A minibinder against a Zf-RVT domain-containing protein

The surface this binder covers on the Zf-RVT domain-containing protein of Cephalotus follicularis is mostly helical, a spread of aromatic and aliphatic side chains with charged residues among them. The binder has 80 residues and four helices. All structures here are computed, and each effect on binding is a judgment from a predicted interface, with nothing measured.

Target: MSLGIVDSATCAFNCGDNENVAHLFFACPYSSYVWKKVLGFCNIFRSLLPWLDEIQWMVDHSRGKTLSQNLRKLAFGVTTYHIWMERNRRCFRNTYLPPEEIISRIQGEVAAKLSIIARDRSYGEREHSLCINWGINTC

Starting binder: SRDAREARRLLRLARELFGDDWGRVARIYARFAPRRSEPFESPYSRAVERVAFAGYAIFFVRNDRDAERFFARFDDDDDD

Co-folded model of the target and the binder:
């Protein structure tokens, strides 16, 4: 079932499948590539789950306020926003960003906020590794 | 309907994930988000848009002034 005004119900990323929320997040090759890269930056290496199960996983593992938990929530929010905006951009503005550009924007925005969240705190090796993944020299 | 049930499930999970911040950003979205563009008709599609916004806004939109700045840029450019 279409999520937009595109009558053909085709995926906005032209992957050959039909659009629906579960496809958009994160079965589509475009969005799955993006989300998998982001999970990797969070040191999470697992198969992708259906959309509502991805959110359930986040509830089960990231409700707290540790650096890694906040980072996962931040990364999830920024990623879903950018995929949603790119889908809309393709539907309404006929402009197309490659997934590498979306990943770069996600990385920059997450890194900027993470550097603020991590400021003036002492962290162990796990947190240090996460900061390195996101391109931050200090954690 | 099925779409309505899935929208309720999505919003319930989002509220649980984002905790106390969910109510704040949901009110900001309702007050400041543009109303004219509706690329989606279903309650589920509207719920997805709210969650995508909320997940972003929780970390970047602290108050009404931030929201005004964010949505002013939303119409022209979503960079800063």
């Amino acid at each position: 079932m279409s999520l937009g005004i595109v009558d053909s119900a085709t995926c906005a990323f032209n992957c050959g499948d039909n659009e629906n929320v579960a496809h958009l997040f994160f079965a589509c090759p475009y969005s799955s590539y993006v989300w998998k890269k982001v999970l990797g930056f969070c040191n999470i290496f697992r198969s992708l789950l259906p959309w509502l199960d991805e959110i359930q996983w986040m509830v089960d593992h990231s409700r707290g306020k540790t650096l890694s938990q906040n980072l996962r929530k931040l990364a999830f929010g920024v990623t879903t926003y950018h995929i949603w905006m790119e889908r809309n951009r393709r539907c309404f503005r006929n402009t197309y960003l490659p997934p590498e550009e979306i990943i770069s924007r996600i990385q920059g925005e997450v890194a900027a906020k993470l550097s603020i969240i991590a400021r003036d705190r002492s962290y162990g090796e796990r947190e240090h590794s996460l900061c390195i993944n996101w391109g931050i020299n200090t954690c | 309907s099925r779409d309505a049930r899935e929208a309720r499930r999505l919003l319930r999970l989002a509220r649980e994930l984002f905790g106390d911040d969910w109510g704040r950003v949901a009110r900001i979205y309702a007050r400041f988000a543009p109303r004219r563009s509706e690329p989606f008709e279903s309650p589920y599609s509207r719920a997805v848009e709210r969650v995508a916004f909320a997940g972003y806004a929780i970390f970047f939109v602290r108050n009404d002034r931030d929201a005004e700045r964010f949505f002013a840029r939303f119409d022209d450019d979503d960079d800063d």

At the outset, binder helix 1 lies along the target's Trp51, Leu52 and Val59. Helix 3 runs from the target's Val21 past Trp84 and Tyr81 to Lys113, and helix 4 meets its Tyr81 and Met85. Each design is built on the incumbent, the best binder so far, and compared with it.

It seems that Glu49Leu and Tyr56Ser, placed in helix 3, are unfavorable to predicted binding. Leucine still meets the target's Trp84, as the glutamate did. Tyr56, however, lay against the target's Val78, Tyr81 and Glu109, and serine only grazes that area. Losing the ring is the likelier cost, and the starting binder stays.

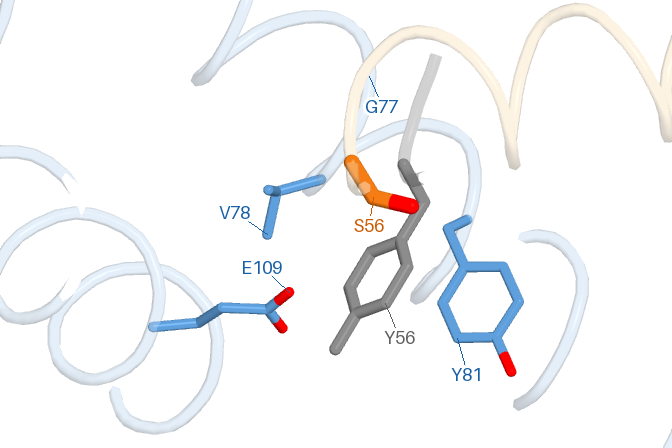
Tyr56Ser beside target Gly77, Val78, Tyr81 and Glu109, with the old side chain gray, the new one orange and the target blue. Only one of the repeated predictions is pictured each time, with dashes for its possible hydrogen bonds; the text goes by what most predictions agree on, which may be fewer bonds.

Ala30Leu in helix 2 and Val48Ser in helix 3 make the binder stick far less tightly in the prediction. Ala30 had no regular contact, whereas Val48 sat among the target's Val21, Phe25 and Trp84, greasy surroundings that would poorly suit a hydroxyl. The variant cannot be placed reliably, so that explanation is tentative. The pair is dropped.

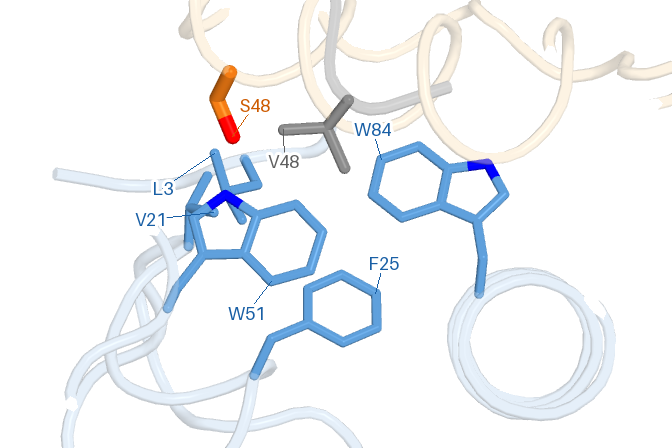
Val48Ser, laid onto the earlier pose, with target Val21, Phe25, Trp51 and Trp84.

The Glu49Gln and Tyr56Asn mutations severely compromise computed affinity. Gln49 stays against the target's Trp84. Asn56 keeps the target's Tyr81 and hydrogen bonds to its Lys113, but leaves Val78 and Glu109. The binder shifts, and its Phe59 loses a backbone hydrogen bond to that lysine. New polar contacts apparently cannot replace the ring, and neither mutation is kept.

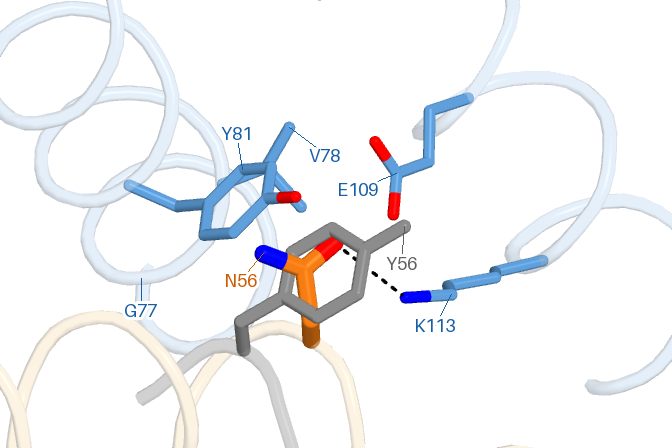
Tyr56Asn with target Val78, Tyr81, Glu109 and Lys113.

With Phe53Leu in helix 3 and Asp78Phe in the tail, the binder's hold is expected to tighten. Neither old residue had a lasting contact. Now Leu53 meets the target's Tyr81 and Phe78 rests on its Asn88 and Phe92, while binder Asp80 forms a salt bridge to target Arg93. Either new nonpolar contact could be responsible, and this design becomes the incumbent.

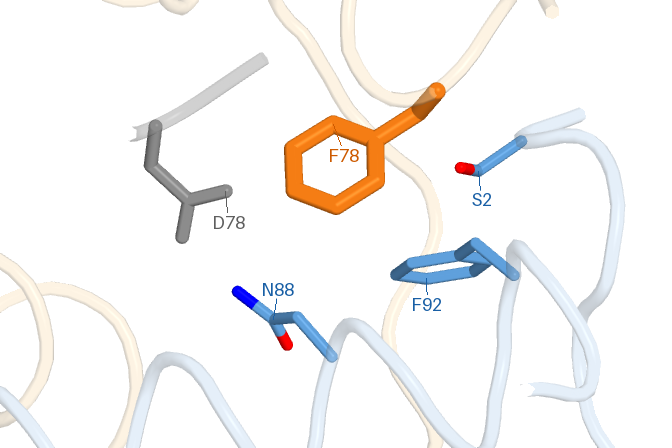
Asp78Phe with target Ser2, Asn88 and Phe92, the old binder laid onto the new pose.

Arg36Glu in a loop and Phe74Met in helix 4 seem inconsequential for predicted binding. Position 36 stays clear of the target with either charge. Met74 keeps the target's Met85 but gives up its Tyr81, suggesting that a flexible hydrophobic chain can stand in for the ring. The incumbent is unchanged.

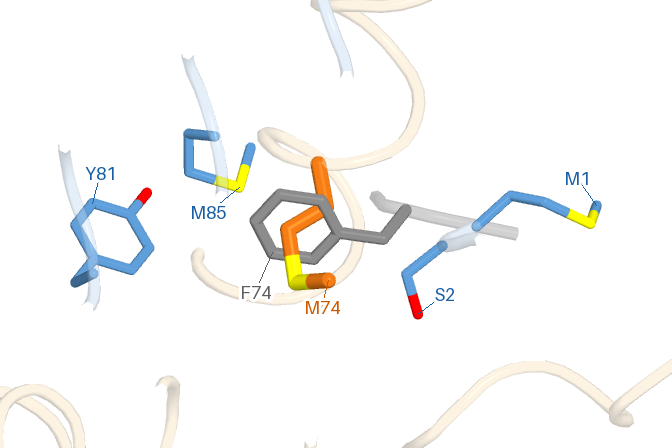
Phe74Met near target Tyr81 and Met85.

Put simply, Glu16Trp in helix 1 and Ala52Phe in helix 3 make the modelled binder stick far less tightly. Glu16 touched the target's Val59 and paired with its Arg63, while Ala52 sat against its Trp84. No dependable complex emerges. A ring may not fit where a methyl group did, though the loss of the salt bridge could also matter. Both are discarded.

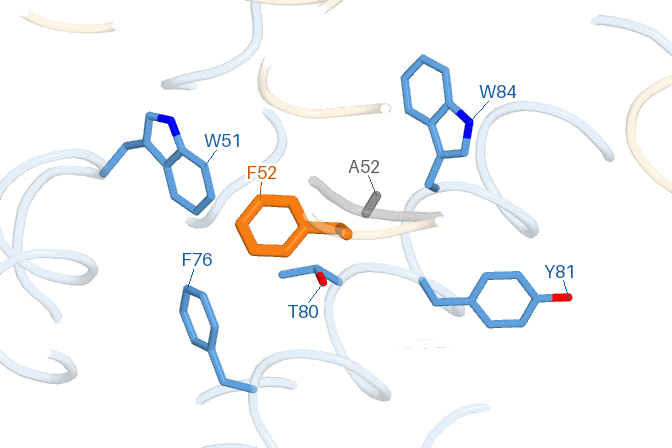
Ala52Phe among target Trp51, Thr80, Tyr81 and Trp84.

The Glu6Asn and Trp22Phe mutations, in helices 1 and 2, boost predicted affinity. Asn6 reaches the target's Leu52, which the glutamate did not, and position 22 remains off the interface. In the tail, Phe78 trades the target's Phe92 for Arg93, and Asp80 loses its salt bridge. These small changes do not clearly explain the gain, but both mutations join the incumbent.

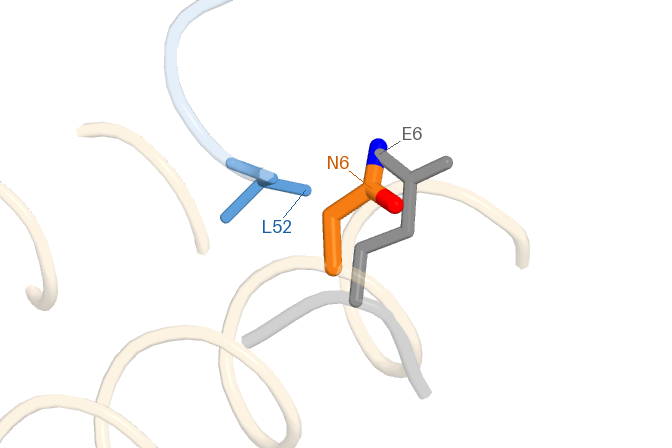
Glu6Asn beside target Leu52.

Given Phe40Met in a loop and Tyr56Leu, the hold is expected to loosen greatly. Met40 loses the phenylalanine's contact with the target's Arg87. Leu56 still touches the target's Val78 and Tyr81 but cannot make the hydrogen bond that tyrosine by now offers its Glu109. Hydrophobicity alone may be insufficient at 56, and the incumbent stands.

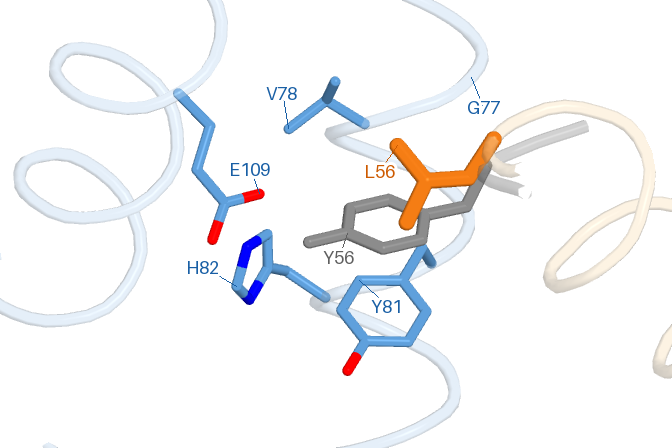
Tyr56Leu with target Val78, Tyr81 and Glu109.

It seems that Leu10Gly and Phe18Ala, both in helix 1, are very unfavorable to predicted binding. Leu10 covered the target's Trp51 and Leu52, and Phe18 its Lys73, Phe76 and Gly77. The variant has no trustworthy placement. Presumably too much nonpolar surface is gone, and glycine may also weaken the helix. Neither is retained.

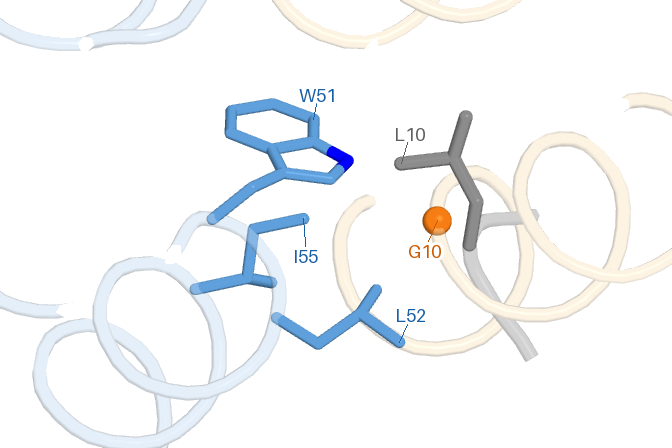
Leu10Gly with target Trp51, Leu52 and Ile55.

Glu49Asp and Ala52Arg make the binder stick much less tightly in the model. Both original residues touched the target's Trp84, with Glu49 also hydrogen bonding to it. Neither replacement holds a contact, the binder moves, and its Leu53 leaves target Tyr81. Aspartate is plausibly too short and arginine, like phenylalanine before it, too large. The pair is set aside.

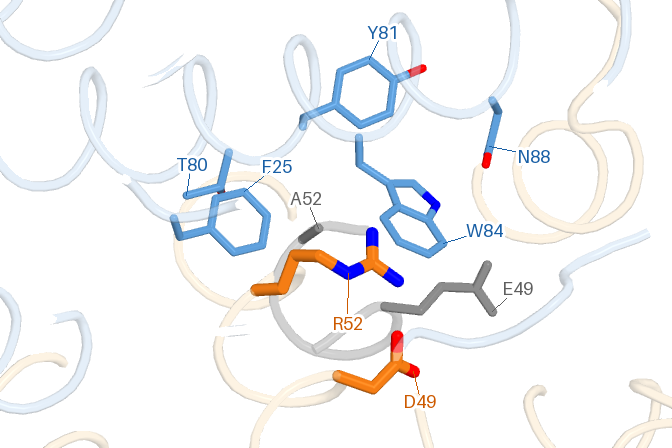
Ala52Arg and Glu49Asp around target Thr80, Tyr81 and Trp84.

The Phe59Thr mutation in helix 3, with Asp79Glu in the tail, compromises computed affinity. Thr59 preserves the backbone hydrogen bond to the target's Lys113 but loses the ring's contacts with its Lys73 and Leu74. Position 79 gives up only a faint touch on target Arg93, so the missing ring probably matters more. The incumbent remains.

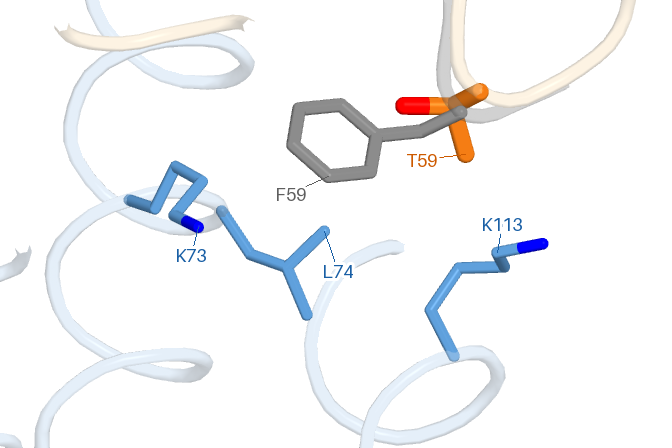
Phe59Thr with target Lys73, Leu74 and Lys113.

With Tyr56Trp and Phe60Ser in helix 3, the predicted hold loosens sharply. Tryptophan spreads further, adding the target's Leu74 and Gly77, but lacks the hydrogen bond to its Glu109. Ser60 abandons the target's Val78 and Glu109 and only brushes Lys113. The larger ring either fits poorly or cannot make up for its lost neighbor, and both mutations are left behind.

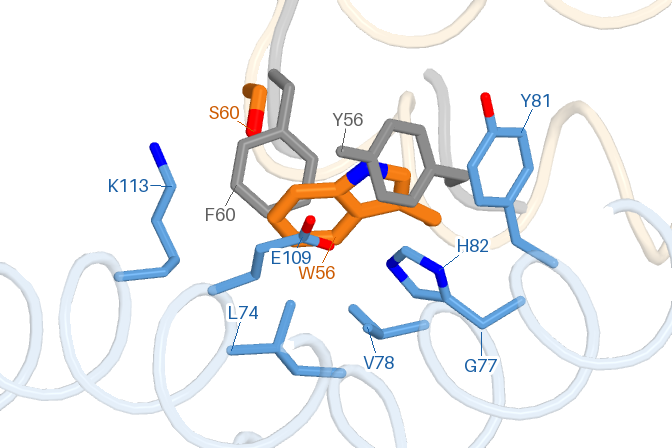
Tyr56Trp and Phe60Ser with target Leu74, Val78, Tyr81, Glu109 and Lys113.

Tyr44Glu and Ser45Phe, early in helix 3, appear favorable to predicted binding. Glu44 keeps the target's Val21 but forfeits a hydrogen bond to its Trp51. Where serine just skimmed the target's Trp84, Phe45 lies against Glu19, Asn20, Val21 and Trp84, and binder Val48 gains target Trp51. Filling this corner with a ring is the likely benefit, although the mutations are not tried apart. This is the new incumbent.

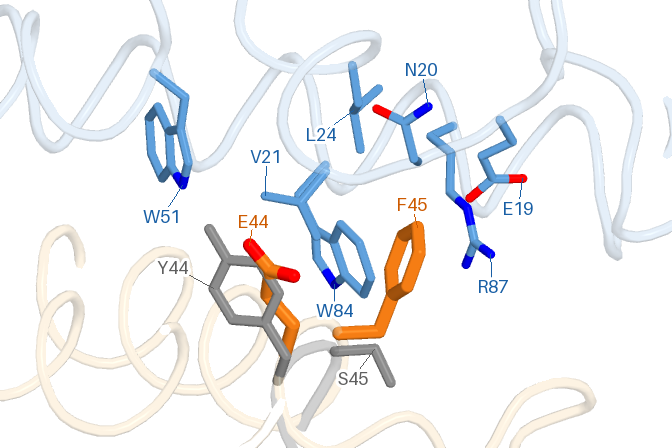
Ser45Phe and Tyr44Glu with target Glu19, Asn20, Val21, Trp51 and Trp84.

Put simply, Asp21Leu in helix 2 and Pro39Arg in a loop leave the modelled binder sticking about as before. Position 21 is off the interface in both forms. Arg39 finds the target's Phe92, which proline did not, but this peripheral contact seems to add little. Neither is adopted.

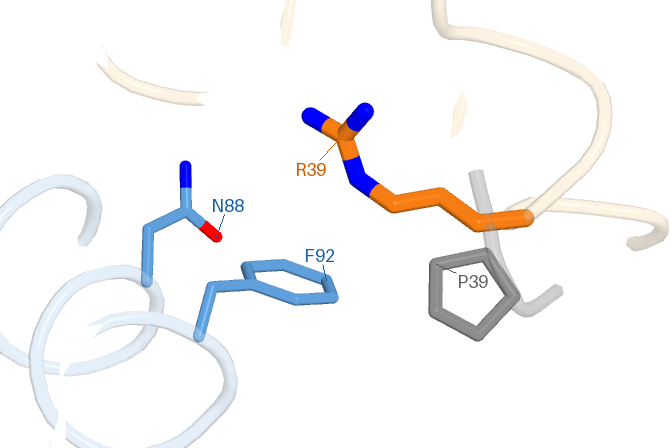
Pro39Arg near target Asn88 and Phe92.

The Phe18Leu and Val48Phe mutations heavily compromise predicted affinity. Leu18 no longer reaches the target's Lys73, Phe76 or Gly77. Phe48 keeps all of valine's partners, yet binder Glu49 and Ala52 lose their packing against target Trp84, as though the ring props the helix away. Either change could be costly, and both are dropped.

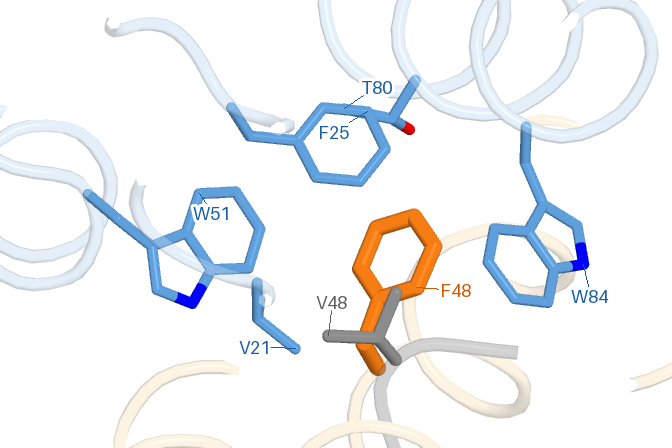
Val48Phe among target Val21, Phe25, Trp51 and Trp84.

With Asp77Glu and Asp80Gln in the tail, the binder's grip is expected to stay about the same. Asp77 only grazed the target's Arg93, whereas the longer glutamate lies against it with a salt bridge and a backbone hydrogen bond. Position 80 is free either way. An exposed ion pair may gain little over contact with water, and the incumbent stays.

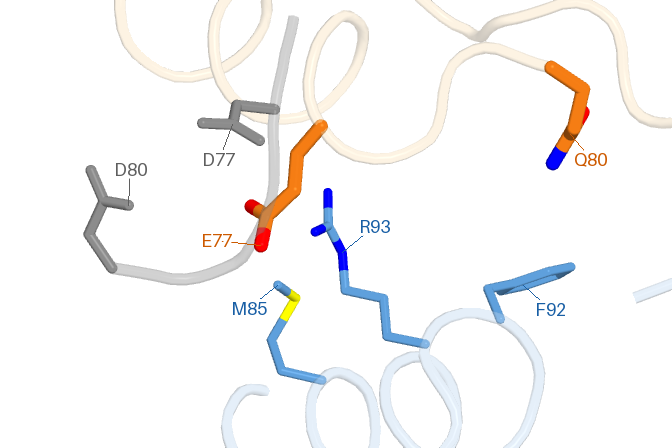
Asp77Glu and Asp80Gln near target Met85, Phe92 and Arg93.

Glu16Arg in helix 1, together with Asp80Gln, seems inconsequential for computed binding. Arginine keeps the contact with the target's Val59 despite bringing a like charge near its Arg63, and Gln80 lightly touches target Phe92. Charge at 16 apparently matters little, and neither mutation is taken up.

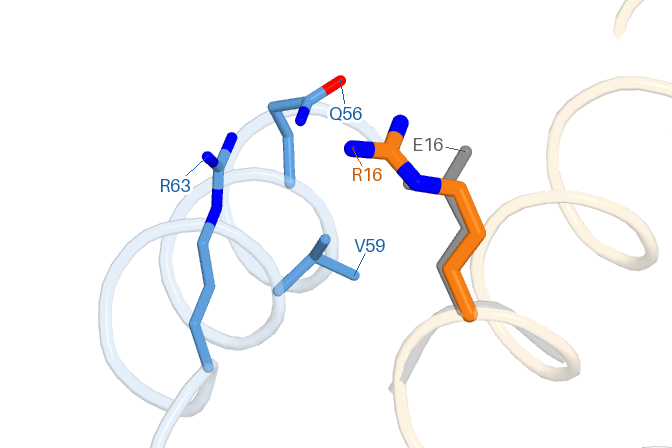
Glu16Arg with target Gln56, Val59 and Arg63.

The best design overall carries Glu6Asn, Trp22Phe, Tyr44Glu, Ser45Phe, Phe53Leu and Asp78Phe. It is predicted to bind far better than the starting binder, with a confidently modelled interface.

Final binder: SRDARNARRLLRLARELFGDDFGRVARIYARFAPRRSEPFESPEFRAVERVALAGYAIFFVRNDRDAERFFARFDDDFDD

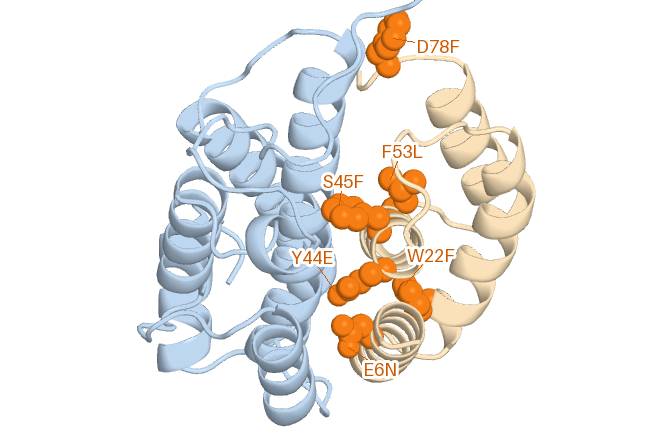
The final complex, with the target pale blue, the binder pale orange and side chains that differ from the start as orange spheres.

Since the mutations come in pairs, preferences at single positions are inferences. The predictions favor a binder whose helix 3 fits closely around the target's Trp84, with a ring at 45, a compact hydrophobic valine at 48, a glutamate long enough to hydrogen bond at 49 and a small alanine at 52. Further along, they favor leucine at 53 against the target's Tyr81, tyrosine at 56 to cover its Val78 and Tyr81 while bonding to Glu109, and phenylalanines at 59 and 60 over its Leu74 and Val78. In helix 1, they favor Leu10 on the target's Trp51 and Leu52, and Phe18 by its Phe76.

The binder's edges look more forgiving. Phe78 arrives with a predicted gain, though in the final complex it holds the target's Arg93 through its backbone, and charge changes at 16, 36 and 80 make little difference. What the predictions disfavor is trimming the large hydrophobic side chains, replacing Tyr56, making 48 polar or bulky, and crowding the target's Trp84 with a large residue at 52.